A binder for this site on the DUF1048 domain-containing protein from Lactobacillales had to deal with two kinds of surface at once. The site's helices present many acidic side chains, which are costly to bury without polar partners, interspersed with nonpolar ones. The starting binder was a nanobody, and both chains are numbered sequentially.

Target: MKLYKLFGVTENWREEKKEYKAYLKRVDAMPDDYKFVFKEIQDYMWTFSDFTGQKILEALSDLLDMFEEGAANNVDVFTLTGDDVGEFADGIVREVASTWIEDRKSKMNKKIKKFREKQK

Starting nanobody: QWQLVESGGGLVQAGGSLRLSCTASGFTISDATMAWYRQTAGNEREWVAFILRSGIKVYAKSVKGRFTISRDNAKNTVYLQMNSLKPEDTAVYYCATFVRSTSGGGTNYYWGQGTPVTVSS

Here is the predicted structure of the unmutated complex.
């Protein structure tokens, strides 16, 4: 698992390593059903991280907060995700991917517009 | 004191639209994941939509393309726009939040009272 790359957005590798260890402890401290489901979601989402790594990291941070609070309140994890955990995780990935695609398209269109403004 | 107040439910014919509102007090909605759940009689609550702190919106398959979650930070309010309503959307709709507590103890998983929605054919 390449989770340490989810936190590798800064030049301070010692601080990132500490944050990664803290993340692992939070995940490991959850009840077994929450921990299992979270790890499956994390692994699924990581397979799509090559283009969306920062957004995936943000989503996983939000999900961990959500799972921790659900667990603390004795909410069934499948009440949070629904019975189809794969559909839940896929929904997140598709929203992240859509946002990334729109951003890349917008950046290209800005460059094209500047190019056209320079032409006669 | 944290509070969630839902409104906007009611009776509507199939194919119609409703907009649910959830106004929060005691915390800032942009600091929390906000969610809509629904519950039909005799069943457990099921998630409908989330809006994460990052702004990512996630929908249950049964409502995707028909429902839109949004928030207005100035009004500290989350919305659920429900279009193309079907009889199977009939439920009590609950606003929920997942806010990490730094002070420990208590619950940080808050529900509103719910707002009933009935979709007739």
């Amino acid at each position: 698992m390449k989770l340490y790359k989810l936190f590798g957005v800064t030049e301070n590798w010692r601080e990132e390593k500490k944050e990664y260890k803290a993340y692992l402890k939070r995940v490991d401290a959850m009840p077994d059903d929450y921990k299992f489901v979270f790890k499956e979601i994390q692994d699924y989402m990581w397979t799509f991280s090559d283009f969306t790594g920062q957004k995936i990291l943000e989503a996983l941070s939000d999900l961990l907060d959500m799972f921790e609070e659900g667990a603390a309140n004795n909410v069934d994890v499948f009440t949070l995700t629904g019975d189809d955990v794969g559909e839940f995780a896929d929904g997140i990935v598709r929203e992240v991917a859509s946002t990334w695609i729109e951003d890349r398209k917008s950046k290209m269109n800005k460059k094209i517009k500047k190019f056209r403004e320079k032409q006669k | 004191q944290w509070q969630l107040v839902e409104s906007g439910g009611g009776l509507v014919q199939a194919g119609g639209s409703l907009r649910l509102s959830c106004t929060a007090s005691g915390f800032t909605i942009s600091d929390a994941t906000m969610a809509w759940y629904r519950q039909t009689a005799g069943n457990e609550r099921e998630w409908v939509a989330f809006i994460l702190r990052s702004g990512i919106k996630v929908y249950a398959k049964s409502v995707k393309g028909r429902f839109t979650i949004s928030r207005d930070n100035a009004k500290n309010t989350v919305y659920l726009q429900m279009n193309s309503l079907k009889p199977e959307d009939t439920a009590v709709y609950y606003c929920a939040t997942f806010v990490r507590s730094t002070s420990g103890g208590g619950t940080n998983y808050y529900w509103g009272q719910g707002t009933p929605v009935t979709v007739s054919s």

All structures and binding outcomes here were computed, and none was measured. Each candidate was made from the baseline, the best design up to that point, and compared with it.

Val99→Tyr, in CDR3, was predicted to leave the stability of the complex essentially unchanged. Valine only grazed target Glu69, and the larger tyrosine did no more. The starting design remained the baseline.

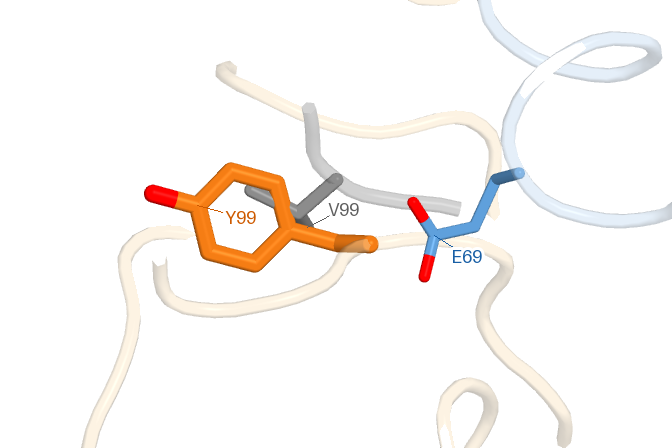
Val99→Tyr beside target Glu69, with the old side chain gray, the new one orange and the target blue. The close-ups each come from a single predicted structure, whose polar contacts are dashed; the discussion ignores those that don't recur across predictions.

Phe98→Val, Arg100→Gln and Asn108→Thr were predicted to destabilize the complex greatly and were discarded. In the baseline, Phe98 lay against target Met66 and Leu80, Arg100 formed a salt bridge with target Glu68, and Asn108 was peripheral. The candidate could not be placed reliably, plausibly because it gave up both a ring and a complementary charge.

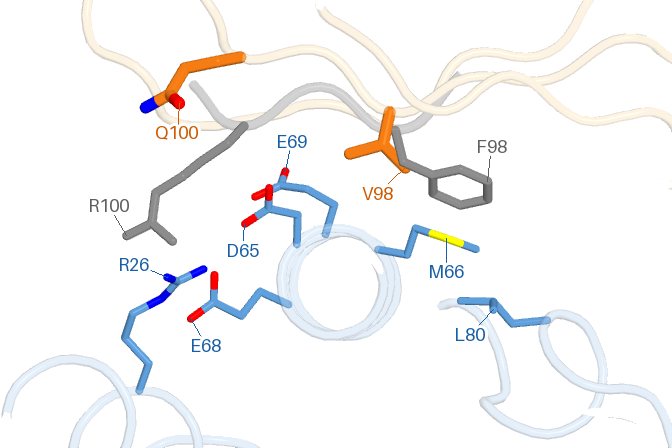
Phe98→Val and Arg100→Gln with target Met66, Glu68 and Leu80.

Tyr109→His made no appreciable difference to predicted stability and was not adopted. Tyrosine had rested on target Asn73 and Val75, whereas histidine found no consistent partner. New packing between binder Arg100 and target Asp65 may have offset the loss.

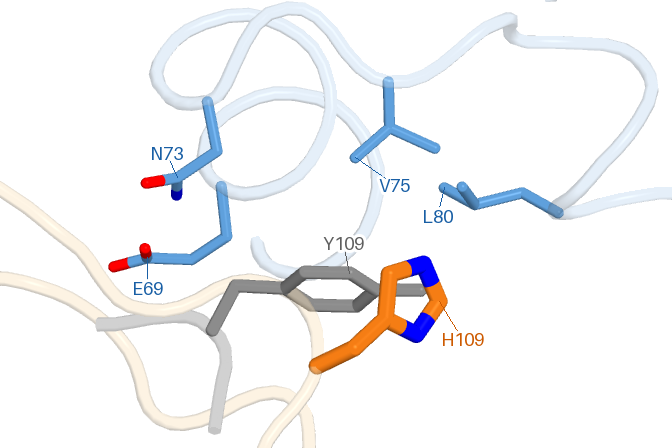
Tyr109→His with target Asn73 and Val75.

With Leu52→Arg, Ile56→Tyr and Thr107→Leu, strong destabilization was predicted, so the baseline stood. Leu52 had contacted target Ala59 and Asp62, while the other two residues hardly reached the target. No dependable binding geometry emerged. Arginine may have fitted poorly despite the nearby acids, but its effect was not isolated.

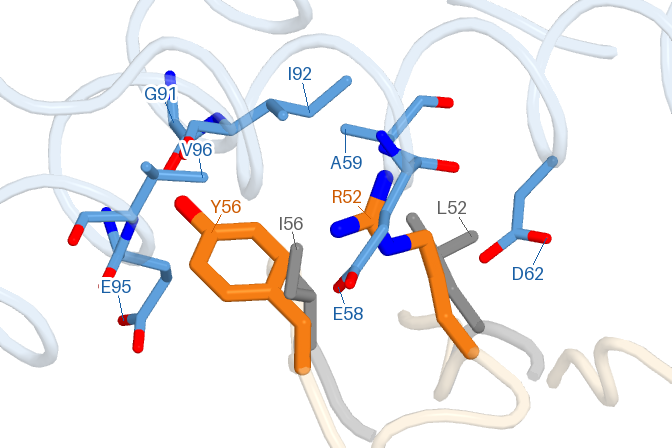
Leu52→Arg and Ile56→Tyr, overlaid on the baseline pose, with target Ala59, Asp62 and Glu95.

Val58→Gln, Phe98→Ala and Arg100→Lys were predicted to destabilize the complex severely and were dropped. Val58 had sat against target Gly91 and Ile92. The new contacts were uncertain, but making that residue polar and removing the ring at 98 probably weakened two nonpolar patches, even though lysine preserved the charge at 100.

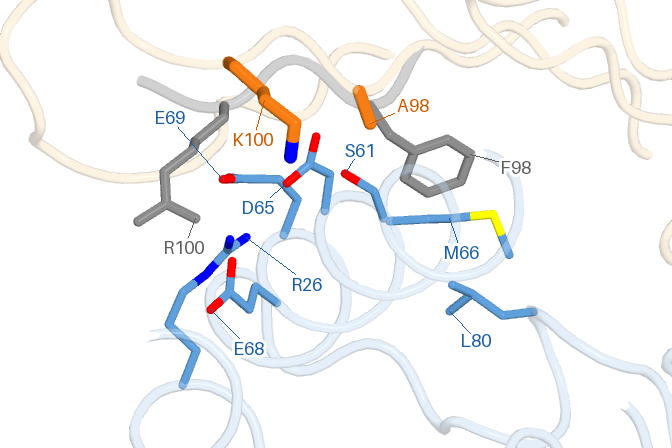
Arg100→Lys and Phe98→Ala, overlaid on the baseline pose, with target Met66, Glu68 and Leu80.

The combination of Thr33→Ile, Ile56→Val and Val58→Glu was predicted to destabilize the complex and was set aside. Of the original residues, only Val58 had made substantial contact. A carboxylate there may have been unwelcome beside target Ile92 on an already acidic surface, although the model was too uncertain to show this.

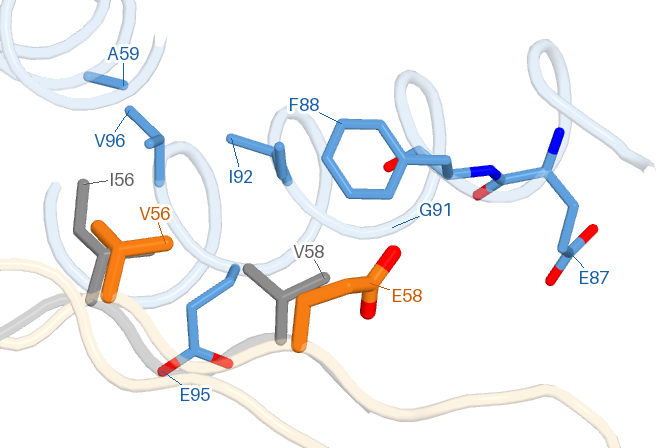
Val58→Glu and Ile56→Val with target Gly91, Ile92 and Glu95.

For Ser54→Thr, Phe98→Leu and Arg100→His, the prediction was a destabilized complex, and the baseline was kept. Ser54 had hydrogen-bonded to target Asp62 through both backbone and side chain. The candidate's placement was unresolved, but histidine, being mostly neutral, would be a poor substitute in the salt bridge to target Glu68.

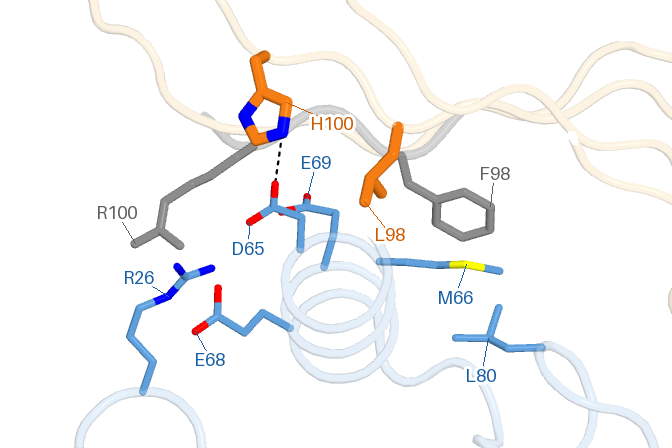
Phe98→Leu and Arg100→His with target Met66, Glu68 and Leu80.

Leu52→Asn, Val58→Ile and Tyr109→Ala were predicted to destabilize the complex markedly, and none was retained. All three original side chains had packed against the target, and no trustworthy arrangement survived their replacement. Reduced nonpolar surface at 52 and 109 was one possible cause.

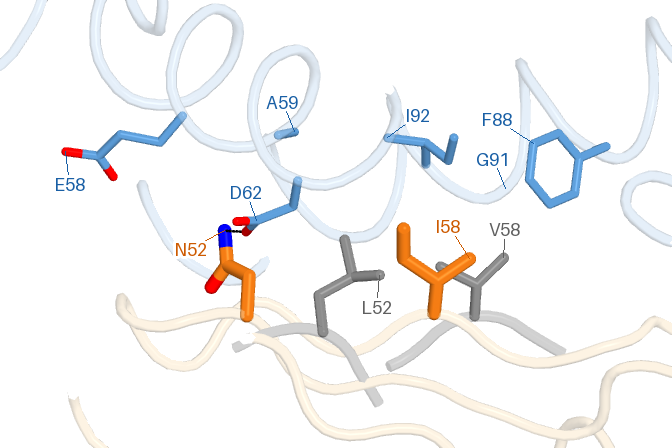
Val58→Ile and Leu52→Asn with target Ala59, Asp62, Gly91 and Ile92.

Ser54→Gln was predicted to be roughly neutral. Glutamine lost serine's hydrogen bonds to target Asp62 and only brushed that residue and target Glu58. Those bonds therefore appeared dispensable in this background, perhaps because water could replace them. Serine stayed in the baseline.

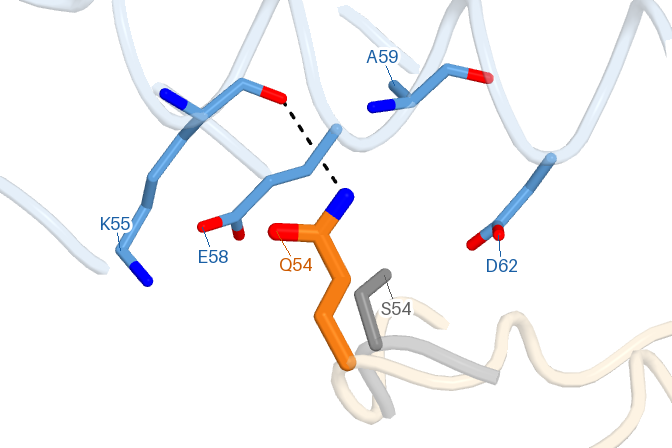
Ser54→Gln with target Glu58 and Asp62.

Together, Ile56→Tyr, Thr107→Leu and Tyr109→Phe were predicted to stabilize the complex, and this candidate became the baseline. Where isoleucine had scarcely made contact, Tyr56 lay against target Ala59, Glu95, Val96 and Thr99 and hydrogen-bonded to target Glu58, a mixed environment suited to a ring with a polar tip. Leu107 gained packing against target Glu68 and Glu69, while Phe109 kept tyrosine's contacts.

Elsewhere, binder Tyr37 gained a hydrogen bond to the backbone of target Thr79, and the backbone of binder Lys57 gained one to target Glu95. The same mutations at 56 and 107 had fared badly alongside Leu52→Arg, which cast further suspicion on that arginine.

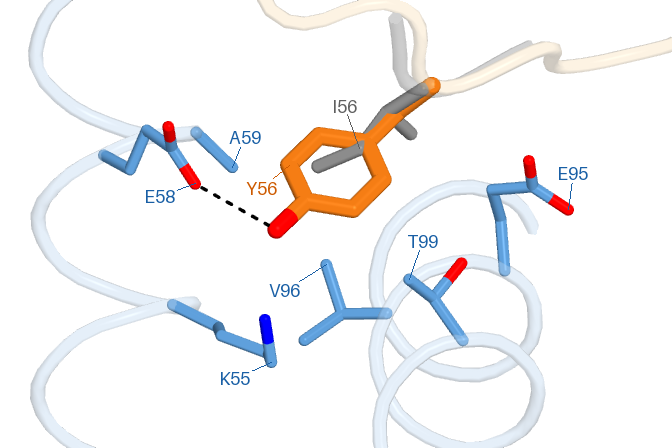
Ile56→Tyr with target Glu58, Ala59, Glu95, Val96 and Thr99.

Asn108→Tyr was predicted to stabilize the complex and was carried forward. Both side chains merely skimmed target Glu69 and Asn73. Hydrogen bonds were actually lost, from binder Tyr37 to the backbone of target Leu80 and from the backbone of binder Val99 to target Glu69, so the contacts did not explain the gain.

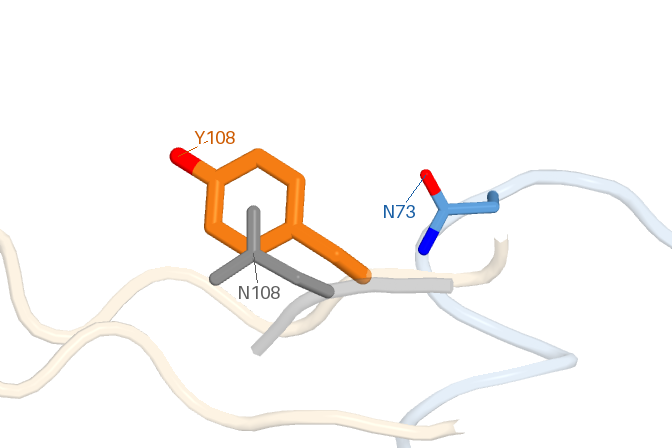
Asn108→Tyr with target Asn73.

Gly55→Ser, in CDR2, destabilized the complex in the prediction and was not kept. Either residue made only marginal contact with target Glu95, but the neighbouring binder Tyr56 lost its packing against target Glu58. Glycine's backbone freedom may have helped to seat that ring.

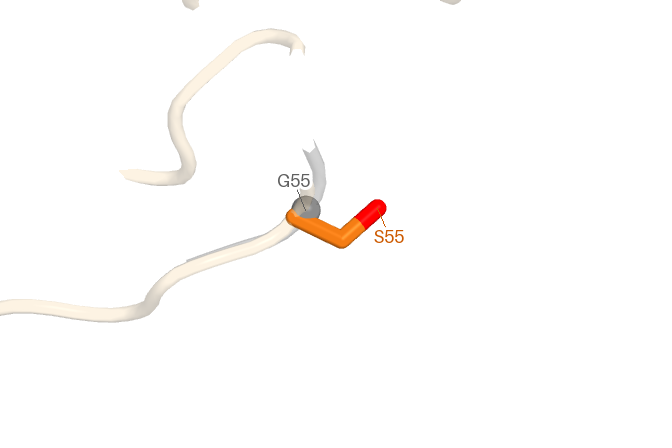
Gly55→Ser, with no target residue near enough to be drawn.

Thr33→Val, in CDR1, was predicted to destabilize the complex sharply, so threonine stayed. A faint contact with target Met66 gave way to one with target Asp62. Binder Ser54 and Tyr56 both lost their hold on target Glu58, while the backbones of binder Val99 and Arg100 gained hydrogen bonds to target Glu69. Exchanging a hydroxyl for a methyl seemed to have shifted how the loops sat.

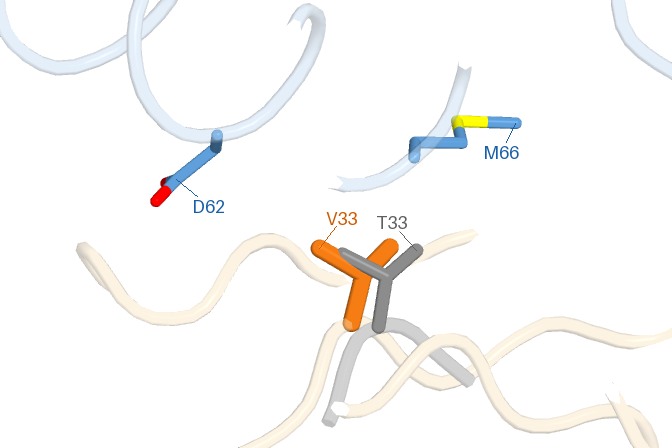
Thr33→Val with target Asp62 and Met66.

Ser54→Glu, Lys57→Ala and Phe109→Thr produced a large predicted destabilization and were discarded. No reliable complex was obtained. Serine had touched target Glu58 and Asp62, so glutamate probably met repulsion, and threonine lacked the ring that had covered target Asn73 and Val75. Lys57 had bonded through its backbone, as alanine could in principle also do.

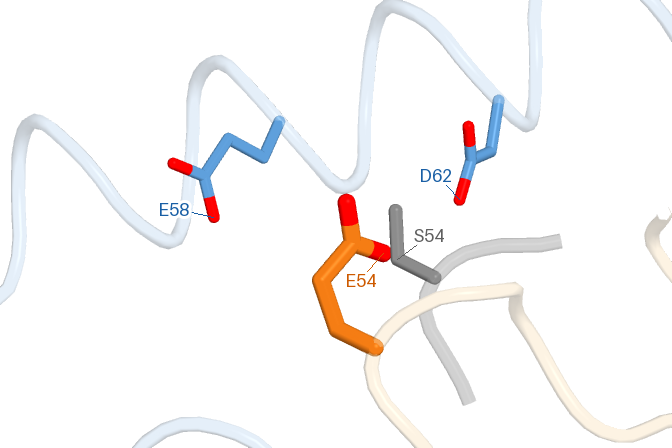
Ser54→Glu with target Glu58 and Asp62.

Tyr56→Val, Phe98→Leu and Leu107→Ile were predicted to destabilize the complex heavily, leaving the baseline in place. The candidate's orientation was undetermined. Two well-packed rings had become smaller aliphatic groups, and the leucine against target Glu68, Glu69 and Ala72 had changed its branching, suggesting that hydrophobicity without the matching shape was insufficient.

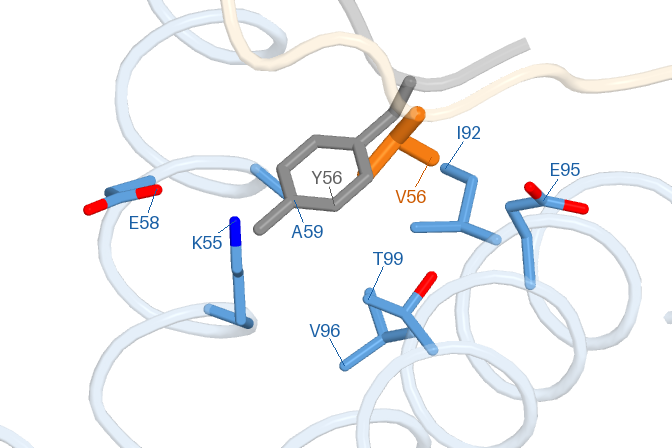
Tyr56→Val with target Glu58, Ala59, Glu95 and Val96.

With Leu52→Phe, Gly55→Ser and Val99→Phe, the complex was predicted to be stabilized, and all three entered the baseline. Leucine had by then packed only against target Asp62, whereas Phe52 also reached the target's nonpolar Leu63, Met66 and Ile92. Binder Phe98 gained contact with target Gly70, and binder Arg100 hydrogen-bonded to the backbone of target Asp65. Ser55 and Phe99 remained marginal. Fuller packing at 52 was thus a plausible explanation, though that mutation was never tested alone.

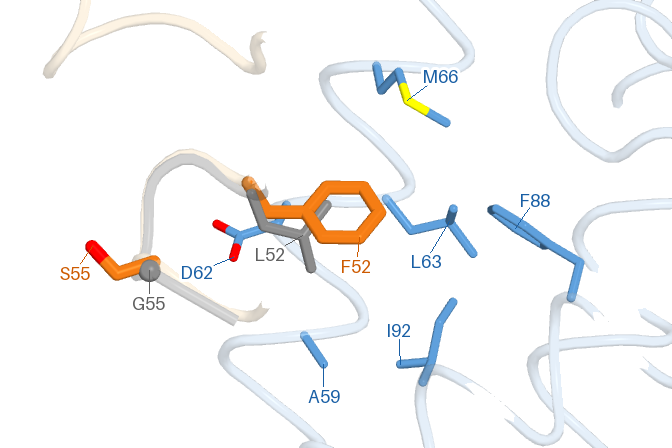
Leu52→Phe and Gly55→Ser with target Asp62, Leu63, Met66 and Ile92.

The reversion Tyr108→Asn was predicted to destabilize the complex strongly, and tyrosine was retained. Direct contact was minimal either way, yet binder Thr33 and Phe52 lost their packing with target Met66, as did binder Phe50 with target Leu80. New hydrogen bonds to target Glu69 and Leu80 evidently did not compensate. Tyr108 may have acted indirectly, by supporting the shape of CDR3.

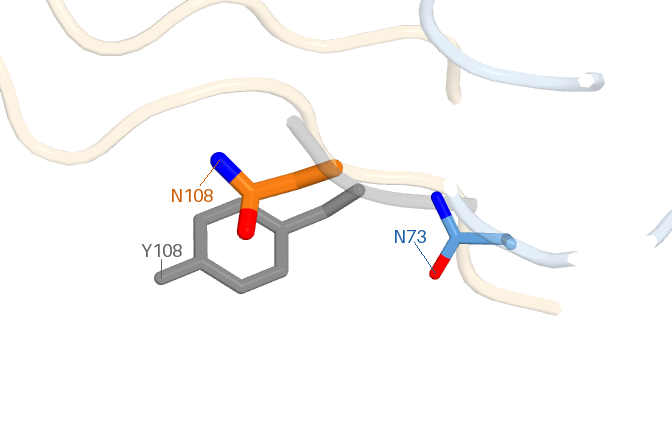
Tyr108→Asn with target Asn73.

Phe52→Tyr, Lys57→Leu and Tyr108→Gly were predicted to destabilize the complex greatly and were not adopted. The new contacts could not be assigned. Losing Tyr108 had already been costly alone, and a hydroxyl at 52 may also have been hard to accommodate among target Leu63, Met66 and Ile92.

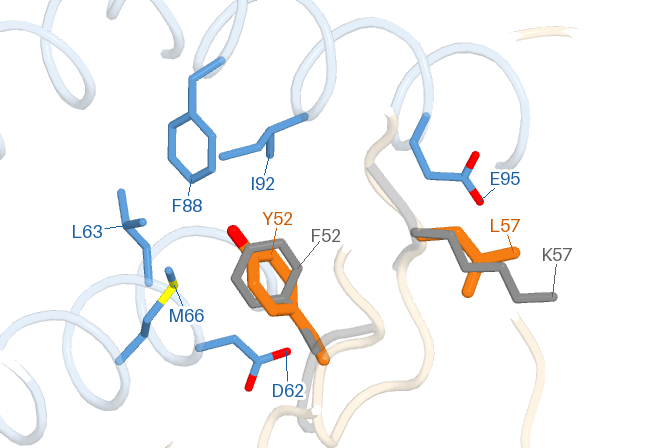
Phe52→Tyr and Lys57→Leu with target Leu63, Met66, Ile92 and Glu95.

The best design overall carried Leu52→Phe, Gly55→Ser, Ile56→Tyr, Val99→Phe, Thr107→Leu, Asn108→Tyr and Tyr109→Phe. Its interface was modelled with confidence, and its complex was predicted to be far more stable than the starting one.

Final nanobody: QWQLVESGGGLVQAGGSLRLSCTASGFTISDATMAWYRQTAGNEREWVAFIFRSSYKVYAKSVKGRFTISRDNAKNTVYLQMNSLKPEDTAVYYCATFFRSTSGGGLYFYWGQGTPVTVSS

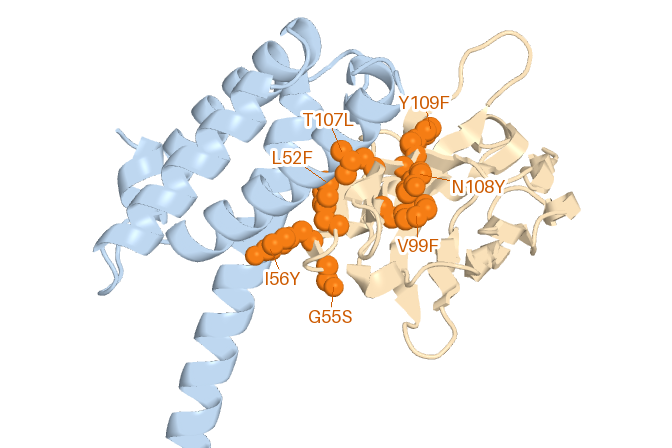
The final complex, with the target pale blue, the binder pale orange and the mutated side chains as orange spheres.

For this target, the predictions favored aromatic coverage of the nonpolar surface. Binder Trp47, Phe50, Phe52 and Phe98, helped by Val58, covered target Leu63, Met66, Leu80, Phe88 and Ile92. Binder Tyr56 combined packing with a hydrogen bond to target Glu58, and Leu107 and Phe109 extended the CDR3 contact. The target's acids were met by positive or polar binder residues: Asp65 by Arg53, Asp65, Glu68 and Glu69 by Arg100, and Asp62 by Ser54, where glutamine had also been tolerated.

The predictions also favored keeping binder Thr33 and Tyr108, which mattered more than their sparse contacts suggested. They disfavored candidates that removed the ring at binder position 56 or 98, replaced Arg100, put polar side chains at 52 or added acids at 54 or 58, although these changes were only tried in combinations. Extra hydrogen bonds from the CDR3 backbone to target Glu69 did not appear to make up for packing lost elsewhere.